# Side-chain substitutions in a minibinder against a Corallococcus response regulator

The target was a response regulator from Corallococcus, or possibly one domain of it.

Target sequence: MSRAPPTLLLVEDDSDLRDALVEILVAEGHTVAATASGDEALAWLEAHPCPALLLVDMWTPRKDSWRLLDTLHREPRFADLPVMAISSSEERHPAIREVLSKPFDREALLAGVRRFVHPLH

Starting binder sequence: PEPALREFRRLGQEARRAGLSERERRRAFAQFVKNAKAAVGVMDLSEGEHRSVLFQMILIFYSFL

Backbone model:
Amino acid sequence: MSRAPPTLLLVEDDSDLRDALVEILVAEGHTVAATASGDEALAWLEAHPCPALLLVDMWTPRKDSWRLLDTLHREPRFADLPVMAISSSEERHPAIREVLSKPFDREALLAGVRRFVHPLH
Amino acid sequence: PEPALREFRRLGQEARRAGLSERERRRAFAQFVKNAKAAVGVMDLSEGEHRSVLFQMILIFYSFL
């Protein structure tokens, strides 16, 4: 069996925030694939083995992120994909496993991720 | 960087309490990032330290929006 590290798939449309999140997660030892939109994330999911965790920033307009979540909910191949949503409000989409509520600090982000994905090292 | 971090937390909290629209919060975030890049650029730090400080500032402000 392959020992490829588990991938954290990140959906974040703001490039500065995306870079910051990637830096923090990679520094903690995670393998991260970063995408700018729900559509890009769907394309990534079609082209790669299922990631260990999807982290989605709900700060973006609802249309893009909810279309992604609807697709994940409908397709059995994603039934076991945990989804963590970063949000300032309670999100109730059936695809979401956990919400990282604002405000949060770096430790809360990393602790939340570690519940689903163990870092290398 | 402590006074700047305190100001950033205050600005994020104020925006949340003020009920800013999503567009207004994004504008505030864009302005914050511009200001943070300028502030970090004048610190006597290595380039790696500049990036680390900048990313911490960005996450903190974002986490309150």

All structures and effects described here were computed, by predicting each complex and assessing its interface, and none was measured.

1. Lys37Gly + Phe64Pro was predicted to weaken binding greatly. In the starting binder, Lys37 formed a salt bridge with target Asp16, and Phe64 rested against target Pro103. The mutant could not be placed reliably on the target. Both positions lay in helices, which glycine and proline tend to destabilize, so the pair may have disturbed the fold as well as removing contacts. The starting sequence remained the working design.

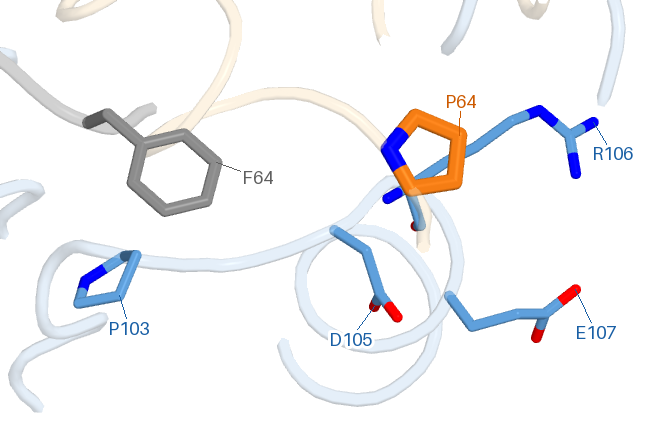
Phe64Pro is laid onto the earlier design's pose, with the old side chain gray, the new one orange, and target Pro103, Asp105, Arg106 and Glu107 blue. The close-ups each come from a single predicted structure, whose polar contacts are dashed; only those that persist from model to model count as bonds in the text.

2. For Arg26His + Ile58Met, the prediction was weaker binding. Arg26, in the binder's second helix, had paired with target Asp13 and leaned on target Trp59, while Ile58, in its third helix, met target Leu17 and Ala20. No dependable model of the new contacts emerged. Histidine is shorter than arginine and mostly uncharged, and methionine is more flexible than isoleucine, so either could have loosened the fit.

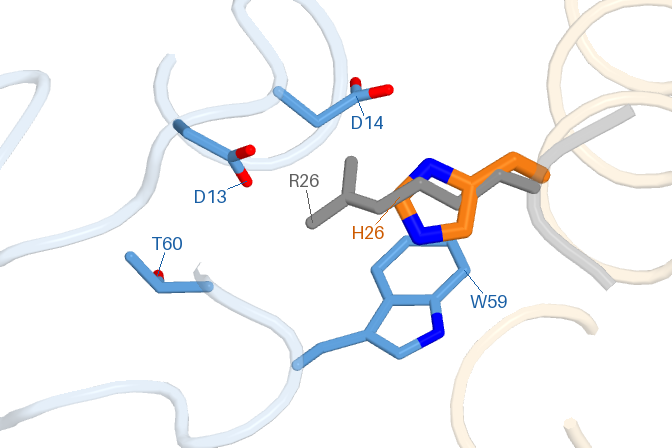
Arg26His is shown with target Asp13, Asp14, Trp59 and Thr60.

3. Phe29His + Leu59Met was also predicted to weaken binding. Binder Phe29 had lain against target Asp14, Leu17 and Trp59, and binder Leu59 against target Ile24, Phe104 and Arg106. The mutant's position on the target was uncertain. A more polar ring plausibly suited target Leu17 and Trp59 less well, although its effect could not be separated from that of the methionine.

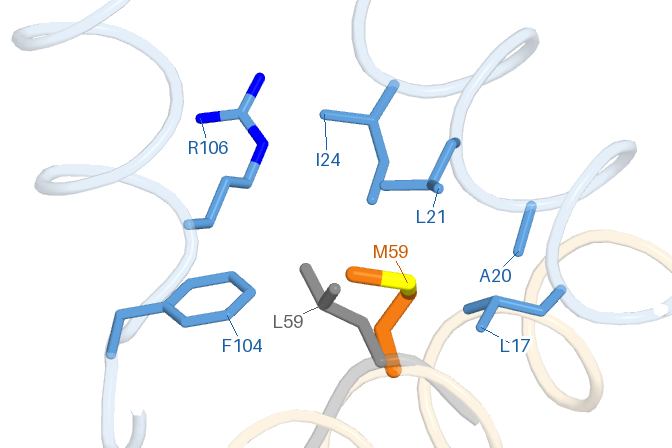
Leu59Met is shown among target Leu17, Ala20, Leu21, Ile24, Phe104 and Arg106.

4. Phe55Leu + Tyr62Leu greatly weakened predicted binding. Binder Phe55 had covered Asp19, Ala20 and Glu23 of the target. Binder Tyr62 had occupied a pocket formed by target Leu17, Asp57, Trp59, Ile86, Lys102 and Phe104, with a hydrogen bond to Asp57. The mutant gave no trustworthy complex. Leucine may have been too small to fill the pocket as a ring did, but neither substitution was tested alone.

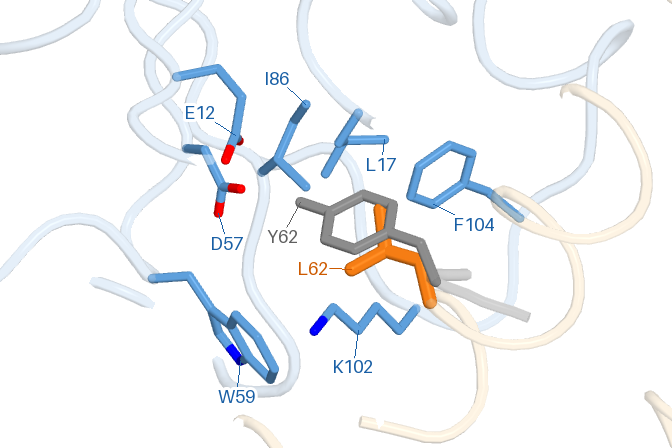
Tyr62Leu is shown with target Glu12, Leu17, Asp57, Trp59, Ile86, Lys102 and Phe104.

5. Arg25Asn + Phe64Ile left predicted binding about the same. Binder residue 25 only grazed target Trp59, whether arginine or asparagine. The binder's Ile64 made less contact with target Pro103 than phenylalanine had, while its Ser63 gained a backbone-to-backbone hydrogen bond with target Phe104. These small changes may have offset one another, and the pair was not kept.

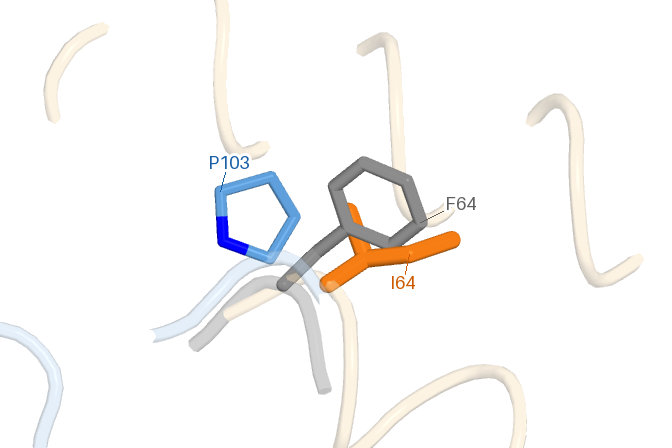
Phe64Ile is shown beside target Pro103.

6. Weaker binding was predicted for Phe29Gln + Phe55Met. Binder Gln29 lost the ring's contacts with target Leu17 and Trp59 and scarcely reached Asp14, while binder Met55 kept target Ala20 and Glu23 but not Asp19. Elsewhere, the binder's Arg51 and Ser63 gained packing, but its Tyr62 no longer pressed against target Asp57 and Trp59. As in mutant 3, a polar residue at position 29 accompanied a loss, which suggested a need for a hydrophobic side chain there.

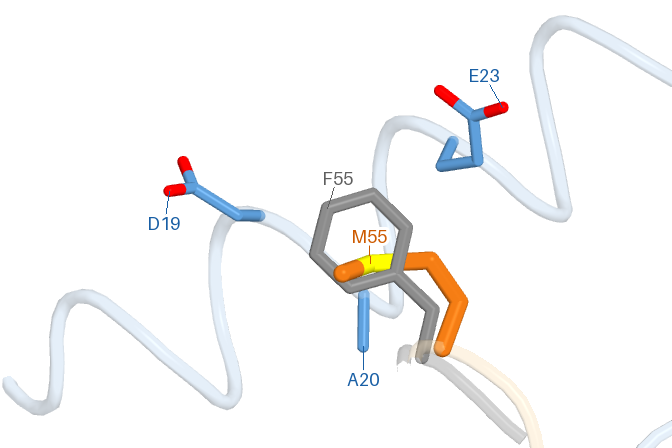
Phe55Met is shown with target Asp19, Ala20 and Glu23.

7. Arg16His + Leu59Glu was predicted to weaken binding severely. Arg16, in the binder's first helix, had only brushed target Ser88 and Lys102, whereas binder Leu59 had been seated against target Ile24, Phe104 and Arg106. The new arrangement could not be modelled with confidence. The likelier cause was the cost of putting a carboxylate on a largely hydrophobic patch, even with a target arginine nearby.

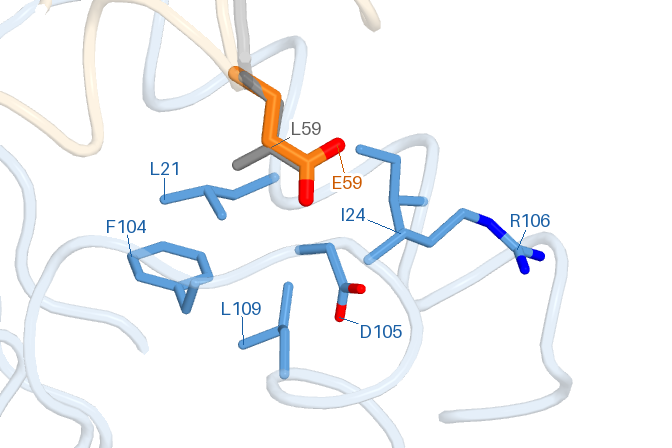
Leu59Glu is laid onto the earlier design's pose, near target Leu21, Ile24, Phe104, Asp105, Arg106 and Leu109.

8. Arg25Lys + Tyr62Phe was predicted to strengthen binding. Binder Lys25 settled against target Trp59, which the arginine had hardly reached, while binder Glu22 lost its packing on that ring. Binder Phe62 retained all of the tyrosine's neighbours but lacked the hydrogen bond to target Asp57. The ring therefore seemed to matter more than the hydroxyl, though the gain could not be assigned to either substitution. Both entered the working design.

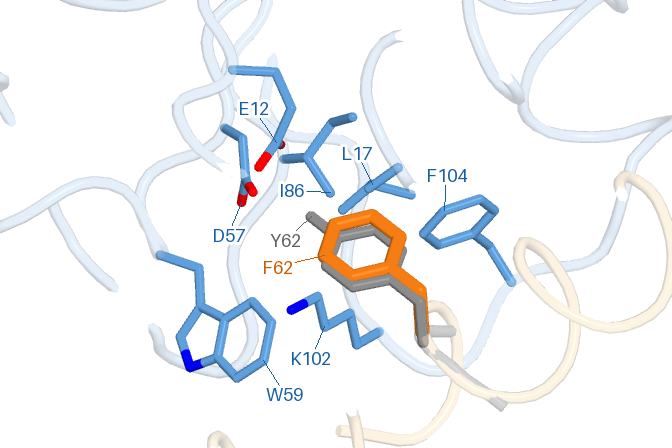
Tyr62Phe is shown with target Glu12, Leu17, Asp57, Trp59, Ile86, Lys102 and Phe104.

9. Phe55Ala, on its own, greatly strengthened predicted binding. The phenylalanine had lain across target Asp19, Ala20 and Glu23, and the alanine met Ala20, Glu23 and Ile24 instead. A methyl group probably let the binder's third helix fit more snugly against this target helix. The gain came despite the loss of the salt bridge between binder Arg26 and target Asp13, and Ala55 was carried forward.

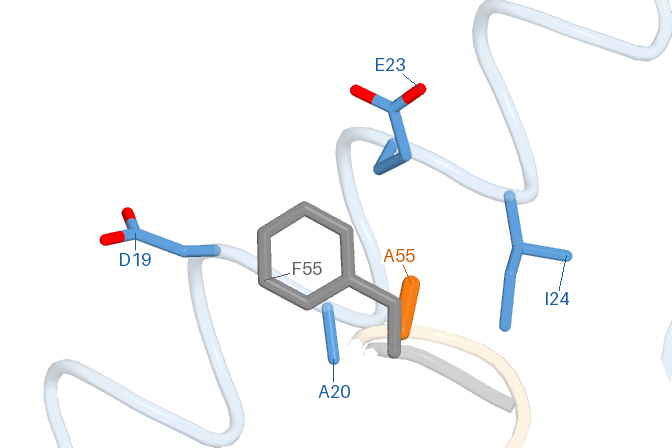
Phe55Ala is shown with target Asp19, Ala20, Glu23 and Ile24.

10. With Arg51Glu + Ser63Asp, binding was predicted to weaken sharply. Binder Arg51 had formed a salt bridge with target Glu23, and glutamate put like charges close together there, presumably turning attraction into repulsion. Binder Asp63 kept the serine's hydrogen bond to the backbone of target Phe104 and also touched Pro103. Elsewhere, binder Arg16 lost its contacts with target Lys102 and Pro103, and binder Leu59 parted from target Leu109. The working design was unchanged.

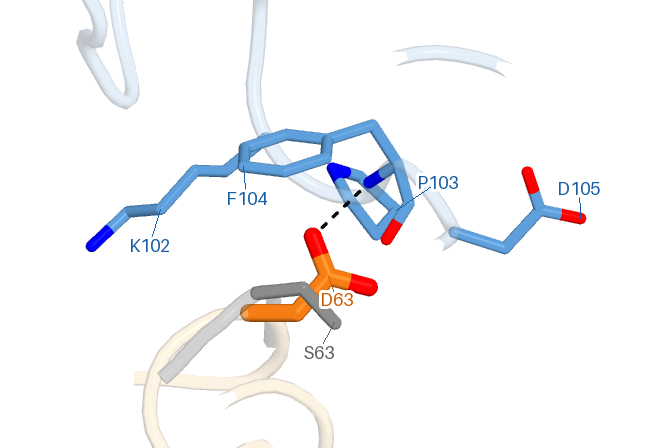
Ser63Asp is shown with target Lys102, Pro103, Phe104 and Asp105.

11. Lys25Thr + Phe62Ile was predicted to make binding much weaker. In the working design, Lys25 by then made only marginal contact with target Trp59, while Phe62 filled the pocket that included target Leu17, Ile86 and Phe104. No reliable bound arrangement was found for the mutant. Together with mutant 4, this suggested that a branched aliphatic side chain could not replace the flat ring at position 62.

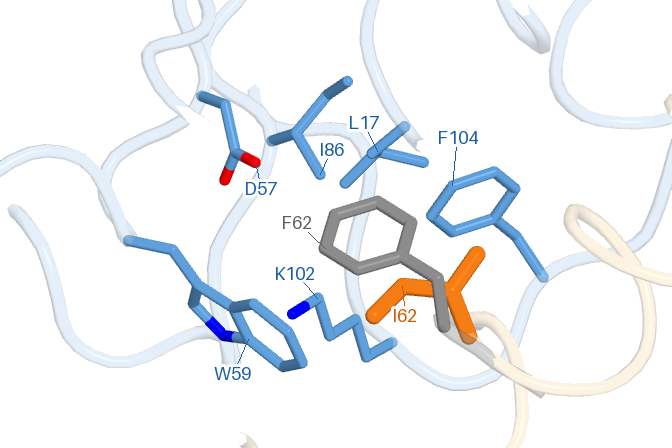
Phe62Ile is shown among target Leu17, Asp57, Trp59, Ile86, Lys102 and Phe104.

12. Phe8Ala + Phe62Tyr was predicted to strengthen binding greatly. Binder Tyr62 restored the hydrogen bond to target Asp57 with the same pocket contacts, while binder Arg16 lost one to the backbone of target Lys102. Position 8, in the binder's first helix, had no consistent contact with the target before or after. This comparison alone could not divide the credit, and both substitutions joined the working design.

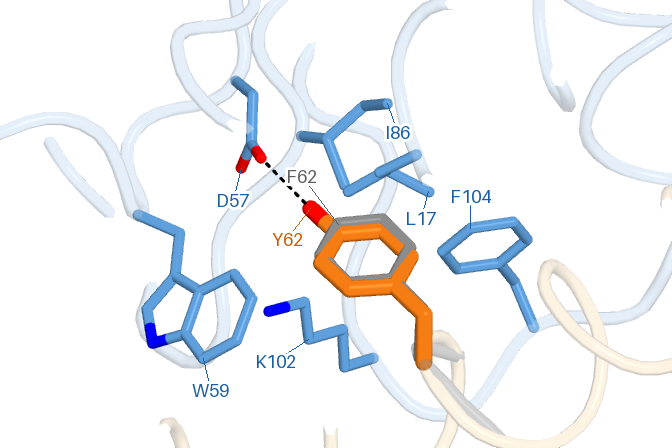
Phe62Tyr is shown among target Leu17, Asp57, Trp59, Ile86, Lys102 and Phe104.

13. Gln13Glu made no appreciable difference to predicted binding. Neither side chain at this site in the binder's first helix maintained contact with the target, so the added charge presumably had little to act on. It was not retained.

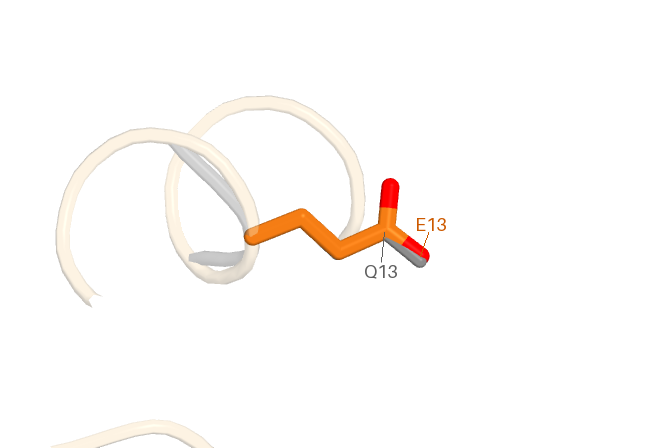
Gln13Glu is shown with no target residue close enough to be drawn.

14. Much weaker binding was predicted for Ile58Tyr + Ser63Glu. Binder Tyr58 kept target Ala20 but exchanged Leu17 for Asp16. Binder Glu63 hydrogen-bonded to the backbone of target Asp105, where serine had bonded to that of Phe104. Binder Tyr62 gained a hydrogen bond to target Lys102 but lost Ile86 and Phe104, and binder Leu59 lost target Leu109. The larger side chains may have levered the third helix out of its seat.

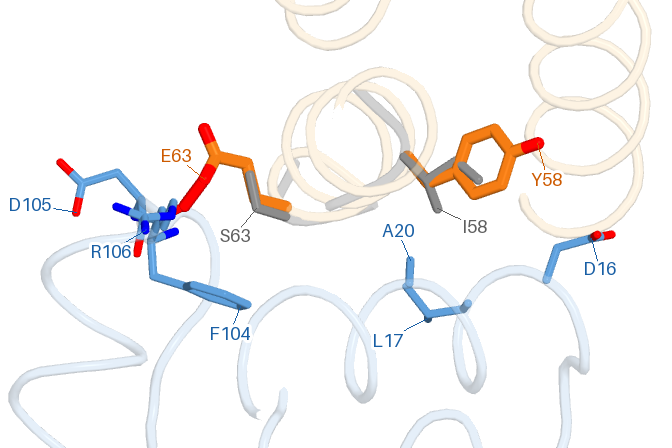
Ile58Tyr and Ser63Glu are shown with target Asp16, Leu17, Ala20, Phe104, Asp105 and Arg106.

15. Ser63Trp was predicted to weaken binding. The indole spread over target Phe104, Asp105, Arg106 and Leu109, but the serine's hydrogen bond to the Phe104 backbone disappeared. Binder Leu59 shifted from target Phe104, Arg106 and Leu109 to Ala20 and Leu21. The tryptophan thus appeared to take over a surface that its neighbour had already covered, and serine stayed in the working design.

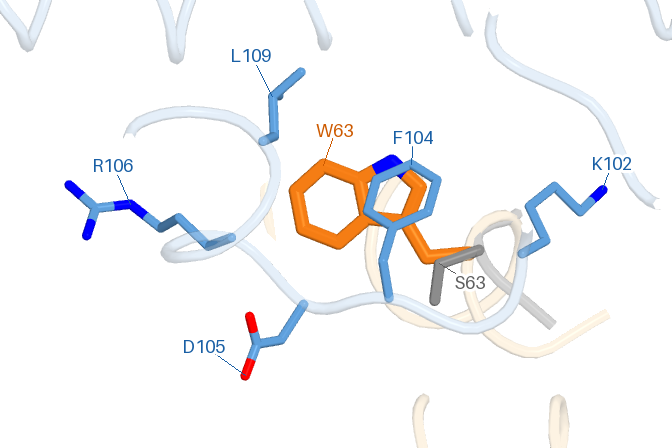
Ser63Trp is shown with target Lys102, Phe104, Asp105, Arg106 and Leu109.

16. Tyr62Phe alone left predicted binding essentially unchanged. The ring kept its pocket contacts and lost only the hydrogen bond to target Asp57, whose benefit may have been balanced by the cost of removing water from the hydroxyl. By inference, the gain in mutant 12 came mainly from Phe8Ala, an effect the contacts did not explain. Tyr62 was kept.

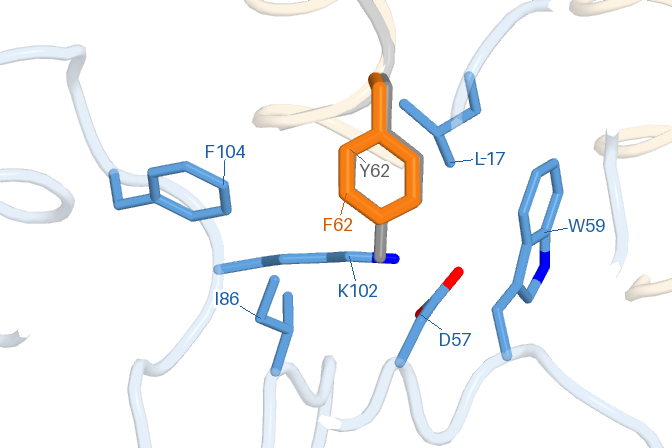
Tyr62Phe is shown among target Leu17, Asp57, Trp59, Ile86, Lys102 and Phe104.

The best design overall was mutant 12, which differed from the start by Phe8Ala + Arg25Lys + Phe55Ala. Its interface was modelled with confidence, and it was predicted to bind far more strongly than the starting binder.

Final binder sequence: PEPALREARRLGQEARRAGLSEREKRRAFAQFVKNAKAAVGVMDLSEGEHRSVLAQMILIFYSFL

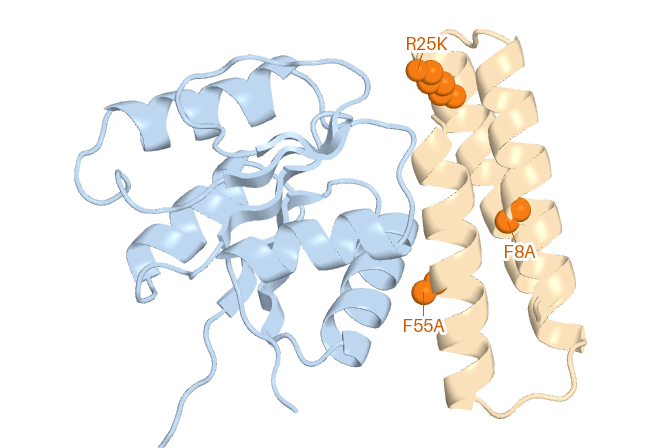
The whole final complex is shown with the target pale blue, the binder pale orange, and the side chains that differ from the start as orange spheres.

Against this target, the predictions favored a closely fitted hydrophobic face on the binder's third helix. Its centre was an aromatic ring at position 62, either tyrosine or phenylalanine, in the pocket lined by target Leu17, Trp59, Ile86 and Phe104. Binder Ile58 and Leu59 extended that face, and Phe29 joined it from the second helix. Small side chains were favored alongside them: alanine at 55 against the target helix, and serine at 63 bonded to the backbone of target Phe104. At the rim, binder Lys37 and Arg51 complemented target Asp16 and Glu23, and binder Arg26 lay against target Trp59. Away from the interface, alanine appeared preferable to phenylalanine at binder position 8.

The predictions disfavored bulk at binder position 63 and phenylalanine at 55. With less certainty, because the substitutions came in pairs, they also argued against aliphatic residues at 62, polar residues at 29, a large ring at 58, negative charge at 51 or 59, and glycine or proline within the binding helices.